# Substitutions in a minibinder against RecX

The target is the regulatory protein RecX from Geobacteraceae.

Target sequence: MEDEAAVFASALRLLARRDHSCHELERKLRSKGTPSGVIASVLERLAGLGYLDDRRFAERWAESAVAGMRCVGPRLRLELVRRGISEQIVSEVTAELLAVHEESDILTELLNRRFPDYSASRATQKETRRIIHYLQRRGFSIQAIMQALRATEGS

Starting minibinder: SEEEEARVRAAELQVPLARALREFKRYDTKPSPEEKEKLRKILEEFAASIDPDEELIKQIRELLSK

A model of the two together, with the target as the first chain:
């Protein structure tokens, strides 16, 4: 525990398993009882080596979340903030995603995969409300949701 | 100590190897010839390091063969 080299090696093993934000790694080291001075030194060294980079983390995390259709928009911003990403980085990363990914395209793919049998003309109001709530929780705008659901009428 | 330094070096080498495996697997892509050469050099040193992760070595060799 007191040996900074051992803490540094342990942190490298965590990073080998997956990328971490600085905040996430700090929390893990603190939970193991590592003194705050040692944590600060280890995080600084890792950042200097390029193994900790909150921008890179945010870019990869956000891209993964969108590609996996897990969250977008306000929900994506919330998840990045929860991981300790600065507001400036959150804003820049989410703006970059909007330049490449259309919300409607992601939503259409999610509907086809998750609710392949949904038809706006045949579904009950209860079924439709459930789907709307599901999509809103992931961060899709109500405008995009309603447009995508209406597109199922021709099925 | 020398053992501690060796363990730190092994862990340092493991990070870029594990990242590469995740990135190329995630995007279903192949590394370029330049990326393969870079990974081969890292893998060679990692394989010779203290207590290397044998499964990681196997997976990187698989990546480099395709």
């Amino acid at each position: 525990m007191e040996d900074e080299a051992a803490v540094f090696a342990s942190a490298l093993r965590l990073l080998a398993r997956r990328d971490h934000s600085c905040h996430e790694l700090e929390r893990k080291l603190r939970s193991k009882g590592t003194p705050s001075g040692v944590i600060a030194s280890v995080l600084e060294r890792l950042a200097g080596l390029g193994y900790l980079d909150d921008r890179r983390f945010a870019e990869r995390w956000a891209e993964s979340a969108v590609a996996g259709m897990r969250c977008v928009g306000p929900r994506l911003r919330l998840e990045l903030v929860r991981r300790g990403i600065s507001e400036q980085i959150v804003s820049e990363v989410t703006a970059e995603l909007l330049a490449v990914h259309e919300e409607s395209d992601i939503l259409t793919e999610l509907l086809n995969r998750r609710f392949p049998d949904y038809s706006a003309s045949r579904a009950t109001q209860k079924e439709t409300r459930r789907i709307i709530h599901y999509l809103q929780r992931r961060g899709f705008s109500i405008q995009a949701i309603m447009q995508a659901l209406r597109a199922t009428e021709g099925s | 100590s020398e053992e501690e330094e060796a363990r730190v070096r092994a862990a340092e080498l493991q990070v870029p190897l594990a990242r590469a495996l995740r990135e190329f697997k995630r995007y279903d892509t192949k590394p370029s010839p330049e990326e393969k050469e870079k990974l081969r050099k890292i893998l060679e040193e990692f394989a010779a390091s203290i207590d290397p992760d044998e499964e990681l070595i196997k997976q990187i060799r698989e990546l480099l063969s395709k």

All structures and effects on binding described here are computed predictions, not measurements.

## 1. Ala18Ile + Glu23Gln

On the binder's first helix, Ala18 rests against target Ala16, and Glu23 forms salt bridges with target Arg56 and Arg60, though it also lies near target Asp19. Against the starting design, this pair likely loses on predicted binding.

The variant cannot be placed reliably. Glutamine gives up the charge behind both bridges, and isoleucine may crowd a close contact; either could be responsible.

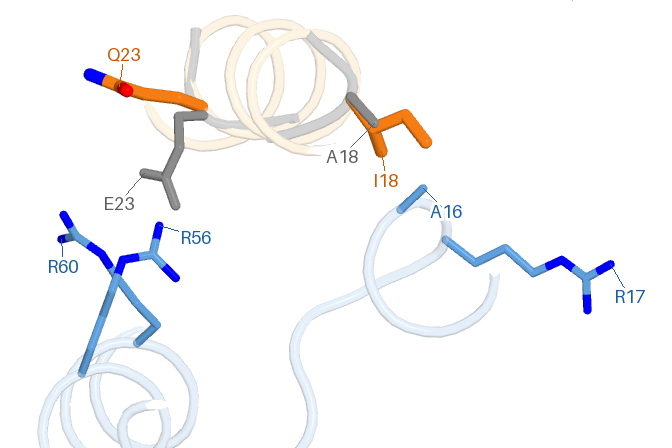
Ala18Ile + Glu23Gln overlaid on the earlier pose, with old side chains gray, new ones orange, and target Ala16, Arg17, Arg56 and Arg60 blue. Only one of the repeated predictions is pictured each time, with dashes for its possible hydrogen bonds; the discussion ignores those that don't recur across predictions.

## 2. Glu4Met + Val15Ala

Binder Glu4 sits near the like charge of target Asp3, while Val15 touches target Leu12, Ala16 and Tyr51. With these substitutions, predicted binding goes down.

No dependable pose emerges. Alanine probably underfills the hydrophobic patch, which could mask any benefit from removing the repulsion.

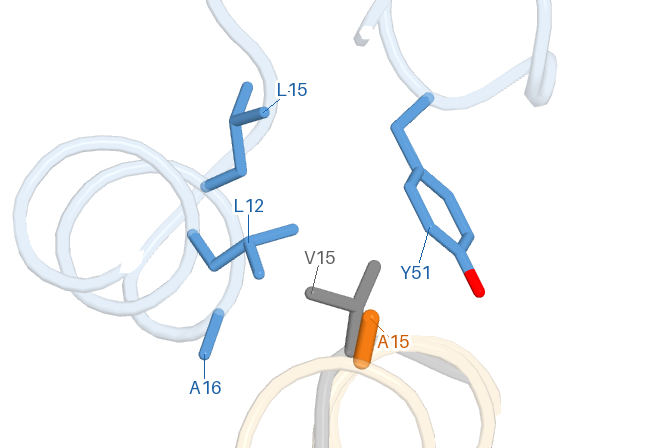
Val15Ala overlaid on the earlier pose, among target Leu12, Leu15, Ala16 and Tyr51.

## 3. Val15Phe + Arg22Gln

Binder Val15 covers that patch, while Arg22 hydrogen-bonds to the target backbone at Ala16 and Arg17, lies against Arg18 and pairs with Asp19. The change is predicted to leave binding about the same, so the starting design stays.

Phenylalanine touches target Leu12, Leu15 and Tyr51, and glutamine keeps only the Ala16 bond. Elsewhere, contacts with target Ala9 and Arg60 appear, while hydrogen bonds to Tyr51 disappear. Added packing may offset the polar losses.

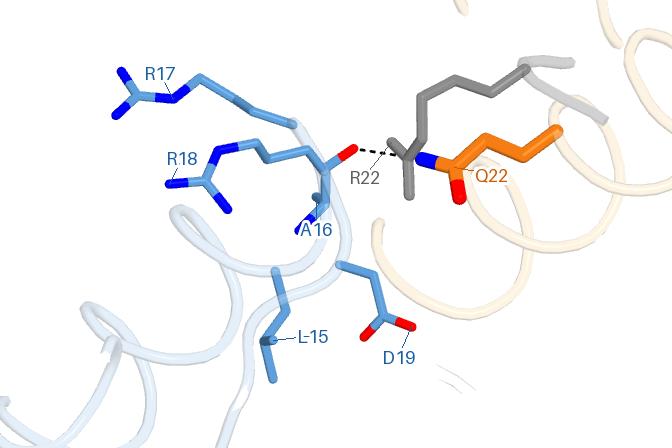
Arg22Gln beside target residues Leu15 through Asp19.

## 4. Ala11Leu + Arg19Glu

Binder Ala11 touches target Leu12. Binder Arg19 pairs with target Asp19, bonds to the Tyr51 backbone and lies against Arg56. After both substitutions, the complex is expected to form less readily.

Its geometry is uncertain, but glutamate would face a like charge in target Asp19, and leucine may be too bulky.

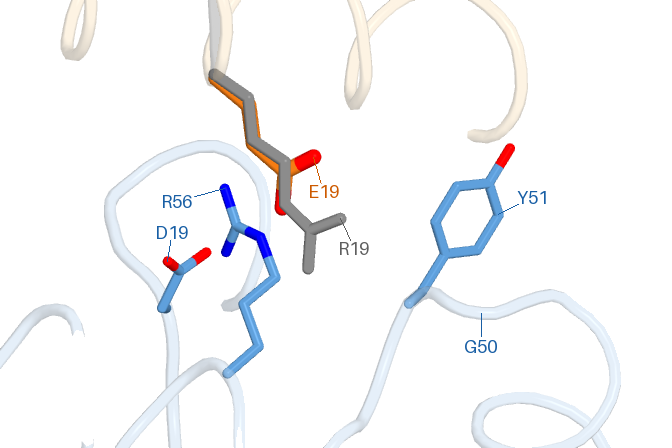
Arg19Glu overlaid on the earlier pose, near target Asp19, Gly50, Tyr51 and Arg56.

## 5. Glu4Gln + Ala18Leu

Binder Glu4 neighbors target Asp3, and Ala18 meets target Ala16. The model suggests that this pair hinders recognition of the target.

There is no trustworthy placement to inspect. Neutralizing Glu4 should ease repulsion, so suspicion falls on the larger residue at 18, as in step 1, although neither step isolates it.

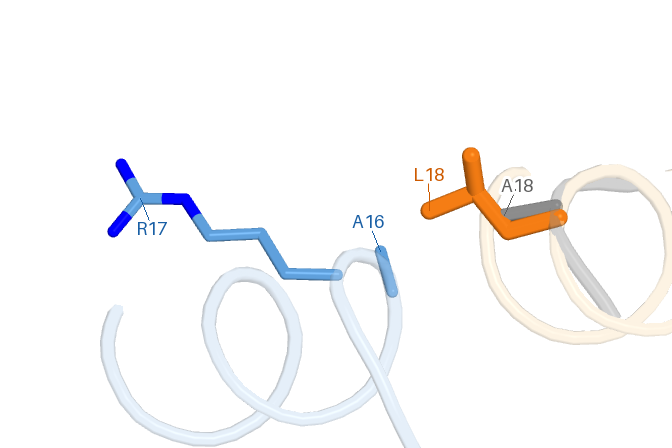
Ala18Leu overlaid on the earlier pose, beside target Ala16 and Arg17.

## 6. Thr29Ile + Ala48Gly

Neither Thr29, in a binder loop, nor Ala48, in its second helix, touches the target consistently. The variant is predicted to show weaker binding than the best design so far.

The pose becomes uncertain, and contacts do not explain why. Glycine might destabilize the binder's helix.

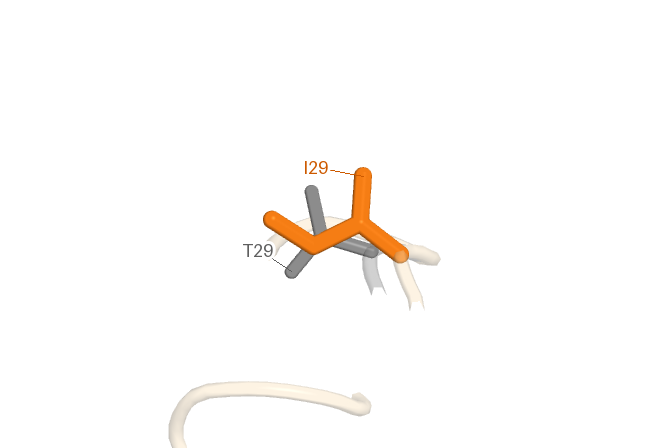
Thr29Ile overlaid on the earlier pose, with no target residue close enough to draw.

## 7. Gln14Tyr + Arg19Gln

Binder Gln14 leans on target Ala16, and Arg19 engages target Asp19, Tyr51 and Arg56. Compared with the starting design, this combination likely loses on computed binding.

The model finds no convincing arrangement. Glutamine cannot keep the salt bridge, so simply losing the positive charge may hurt, though the tyrosine could contribute.

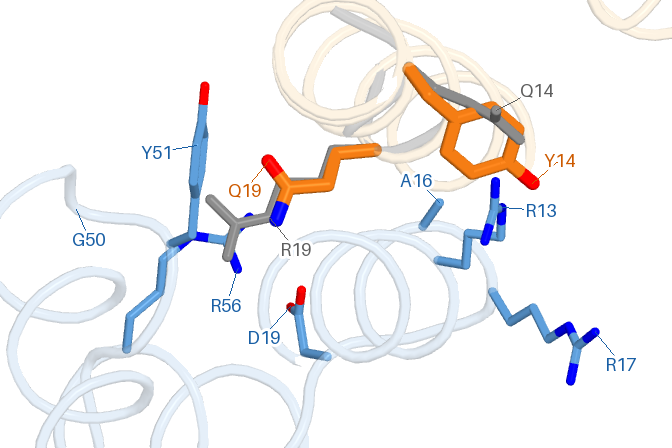
Gln14Tyr + Arg19Gln overlaid on the earlier pose, near target Ala16, Asp19, Tyr51 and Arg56.

## 8. Ala10Lys + Val15Leu

Binder Ala10 has no regular partner, whereas Val15 contacts target Leu12, Ala16 and Tyr51. Computed binding goes up, and both substitutions are carried forward.

Lys10 remains unengaged. The new leucine trades target Leu12 for target Leu15, keeping Ala16 and Tyr51. Binder Ala11 now reaches target Ala9, Arg19 lies against Tyr51, and Arg22 bonds to the target's Leu15 backbone. Binder Glu12 loses its bond to Tyr51, and Arg26 its packing against target Ser64. Leucine's longer reach plausibly seats the helix better, though lysine may help indirectly.

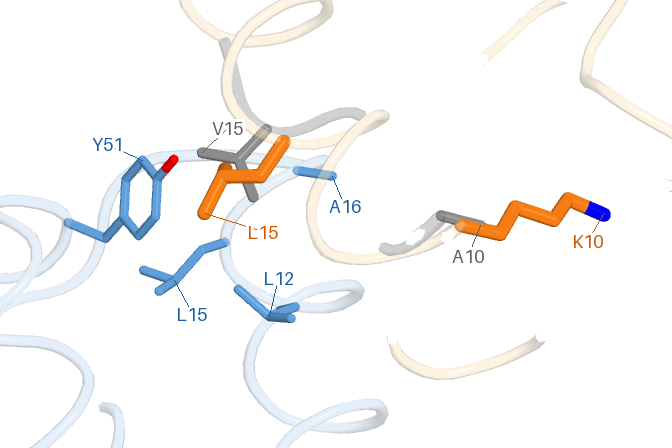
Ala10Lys + Val15Leu with target Leu12, Leu15, Ala16 and Tyr51.

## 9. Glu12Tyr + Arg26Glu

Binder Glu12 lies against target Phe8 and Leu12, while Arg26 only grazes target Arg60 and Ser64. The pair is predicted to make a far poorer binder.

New contacts cannot be assigned reliably. Tyrosine may not fit, and Glu26 could repel the binder's own Glu23, but both ideas are tentative.

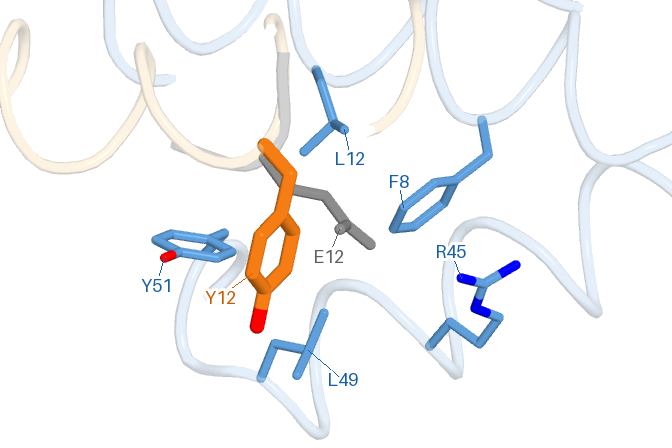
Glu12Tyr among target Phe8, Leu12, Arg45, Leu49 and Tyr51.

## 10. Arg19Leu + Tyr27Glu

Binder Arg19 holds target Asp19 and Tyr51, and Tyr27 hydrogen-bonds to target Arg60 and Glu63. With both replaced, the modelled complex forms much less readily.

The binder has no well-defined position. Leucine cannot make arginine's polar interactions, and Glu27 may be repelled by target Glu63.

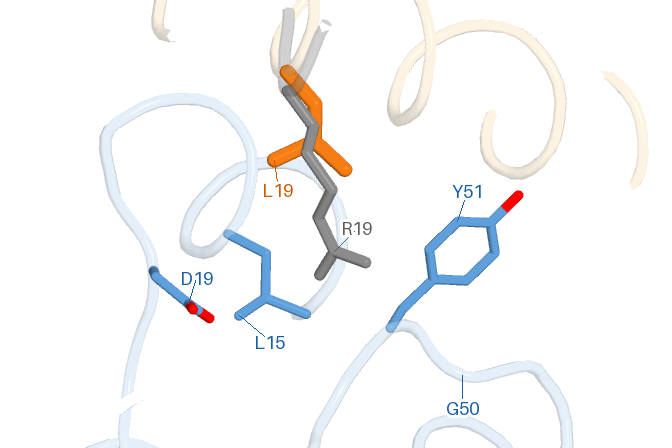
Arg19Leu near target Leu15, Asp19, Gly50 and Tyr51.

## 11. Leu15Met + Arg22Met

Binder Leu15 nestles against target Leu15, Ala16 and Tyr51, while Arg22 grips the target backbone and Asp19. The model suggests that two methionines greatly hinder recognition.

Placement is again unreliable. Methionine cannot donate even the hydrogen bond that glutamine keeps in step 3, and its flexibility may also cost something at 15.

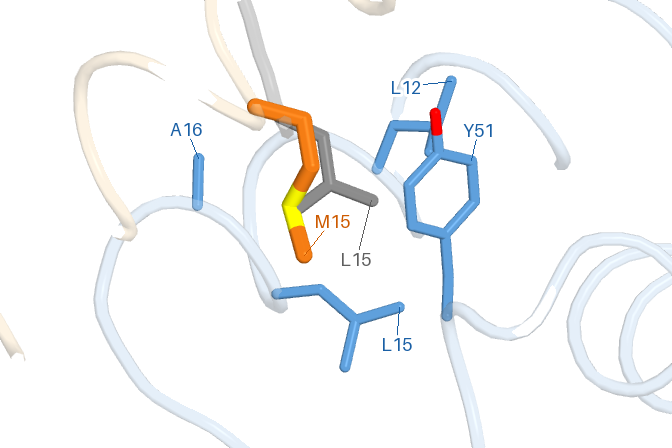
Leu15Met among target Leu12, Leu15, Ala16 and Tyr51.

## 12. Arg22Tyr + Tyr27Asp

Binder Arg22 contacts target Leu15, Ala16, Arg18 and Asp19, and Tyr27 reaches target Arg60 and Glu63. This variant is expected to bind far more weakly than the best design so far.

Without a credible pose, we can only infer that tyrosine fails to replace arginine's network, or that aspartate is too short or too acidic beside Glu63.

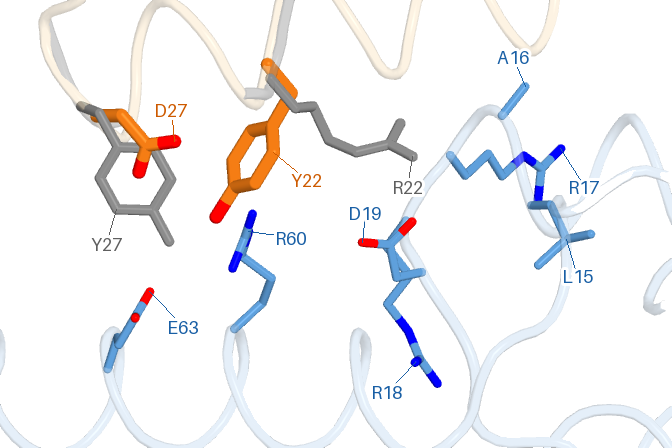
Arg22Tyr + Tyr27Asp overlaid on the earlier pose, with target Leu15 through Asp19, Arg60 and Glu63.

## 13. Arg7Glu + Glu62Ala

Neither Arg7, on the binder's first helix, nor Glu62, on its third, makes a lasting target contact. The pair is predicted to give a better binder, and both substitutions are kept.

Glu7 forms a salt bridge with target Arg13, while Ala62 stays uninvolved. The new charge pairing is the likelier explanation, although it is not tested alone.

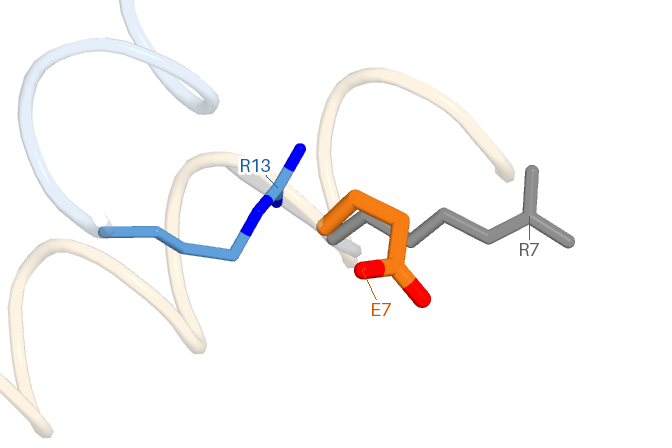
Arg7Glu beside target Arg13.

## 14. Glu4Met + Pro16Ile

Binder Glu4 still sits near target Asp3, and Pro16 has no consistent target partner. Predicted binding goes up sharply, and both substitutions join the best design so far.

Met4 rests on target Ala5 and Ala6, and Ile16 just brushes target Tyr51. Binder Glu12 leaves target Phe8 and Leu12 to touch and hydrogen-bond Tyr51. Methionine replaces repulsion with nonpolar contact, while removing proline probably regularizes the helix. Their shares cannot be separated, and step 2 shows that Glu4Met does not guarantee a gain.

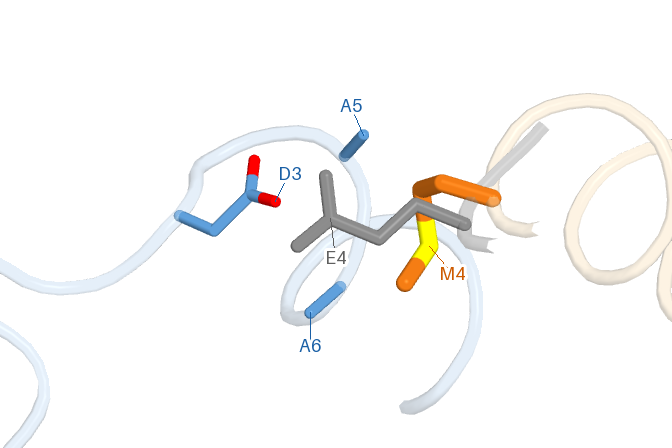
Glu4Met with target Asp3, Ala5 and Ala6.

## 15. Glu7Arg + Ala11Met

Binder Glu7 pairs with target Arg13, and Ala11 fits against target Ala9 and Leu12. Against the best design so far, this variant likely loses on predicted binding.

Arg7 finds no stable partner, and Met11 touches target Leu12 and Arg13 but not Ala9. The broken salt bridge is a plausible cause, consistent with step 13, though bulk at 11 may also matter.

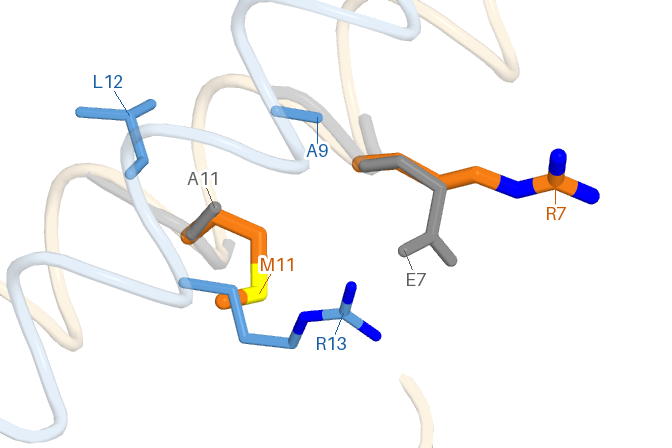
Glu7Arg + Ala11Met near target Ala9, Leu12 and Arg13.

## 16. Leu15Ala + Glu23Gln

Binder Leu15 fills the hydrophobic patch, and Glu23 bridges target Arg56 and Arg60. With these substitutions, the complex is expected to form far less readily.

No reliable pose remains. Lost packing and lost charge pairing could each contribute, echoing steps 2 and 1.

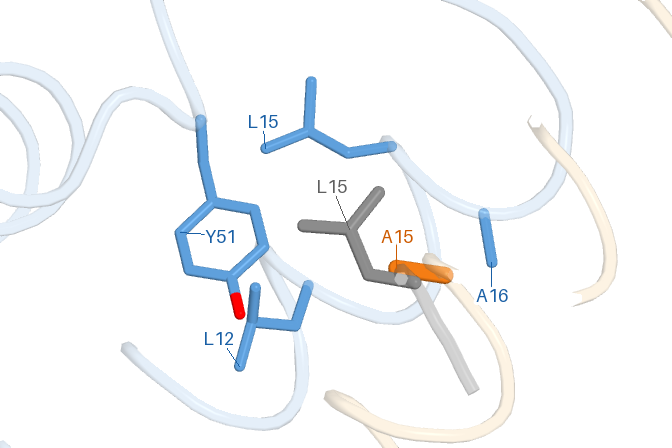
Leu15Ala overlaid on the earlier pose, among target Leu12, Leu15, Ala16 and Tyr51.

## 17. Met4Phe + Ala11Val

Binder Met4 covers target Ala5 and Ala6, and Ala11 meets target Ala9 and Leu12. The model suggests that this pair strongly hinders recognition.

Phe4 keeps the same partners, Val11 trades target Ala9 for Arg13, and binder Val8 loses target Ala5. Bulkier side chains may lift this end of the helix, though such modest contact changes hardly explain so large a loss.

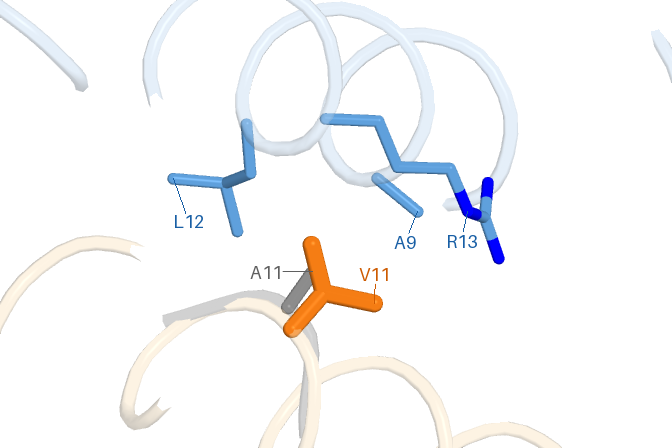
Ala11Val beside target Ala9, Leu12 and Arg13.

## What RecX wants from a binder

The best design overall comes from step 14 and is predicted to bind far better than the start, with a confidently modelled interface. It carries Glu4Met + Arg7Glu + Ala10Lys + Val15Leu + Pro16Ile + Glu62Ala.

Final sequence: SEEMEAEVRKAELQLILARALREFKRYDTKPSPEEKEKLRKILEEFAASIDPDEELIKQIRALLSK

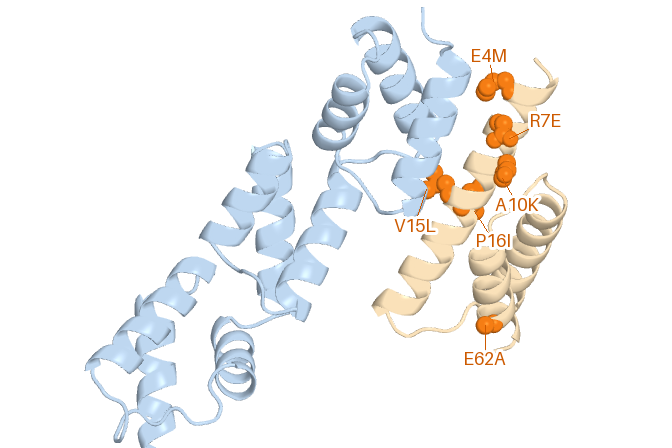
The final complex, with the target pale blue, the binder pale orange and side chains that differ from the start as orange spheres.

The binder's first helix carries the interface. Since every step changes two residues, preferences at single positions remain inferences.

The predictions favor a nonpolar stripe: methionine at 4 against target Ala5 and Ala6, valine at 8 against Ala5 and Phe8, and leucine at 15 against target Leu15, Ala16 and Tyr51. Small alanines suit positions 11 and 18, and isoleucine appears preferable to proline at 16.

They also favor complementary charges: glutamate at 7 for target Arg13, arginines at 19 and 22 for target Asp19 and nearby backbone, and glutamate at 23 for target Arg56 and Arg60. Binder Glu12 and Tyr27 add hydrogen bonds to target Tyr51 and Arg60, respectively.

The predictions argue against enlarging 11 or 18, shrinking 15 to alanine, removing the charge at 19 or 23, placing methionine or tyrosine at 22, and making 27 acidic.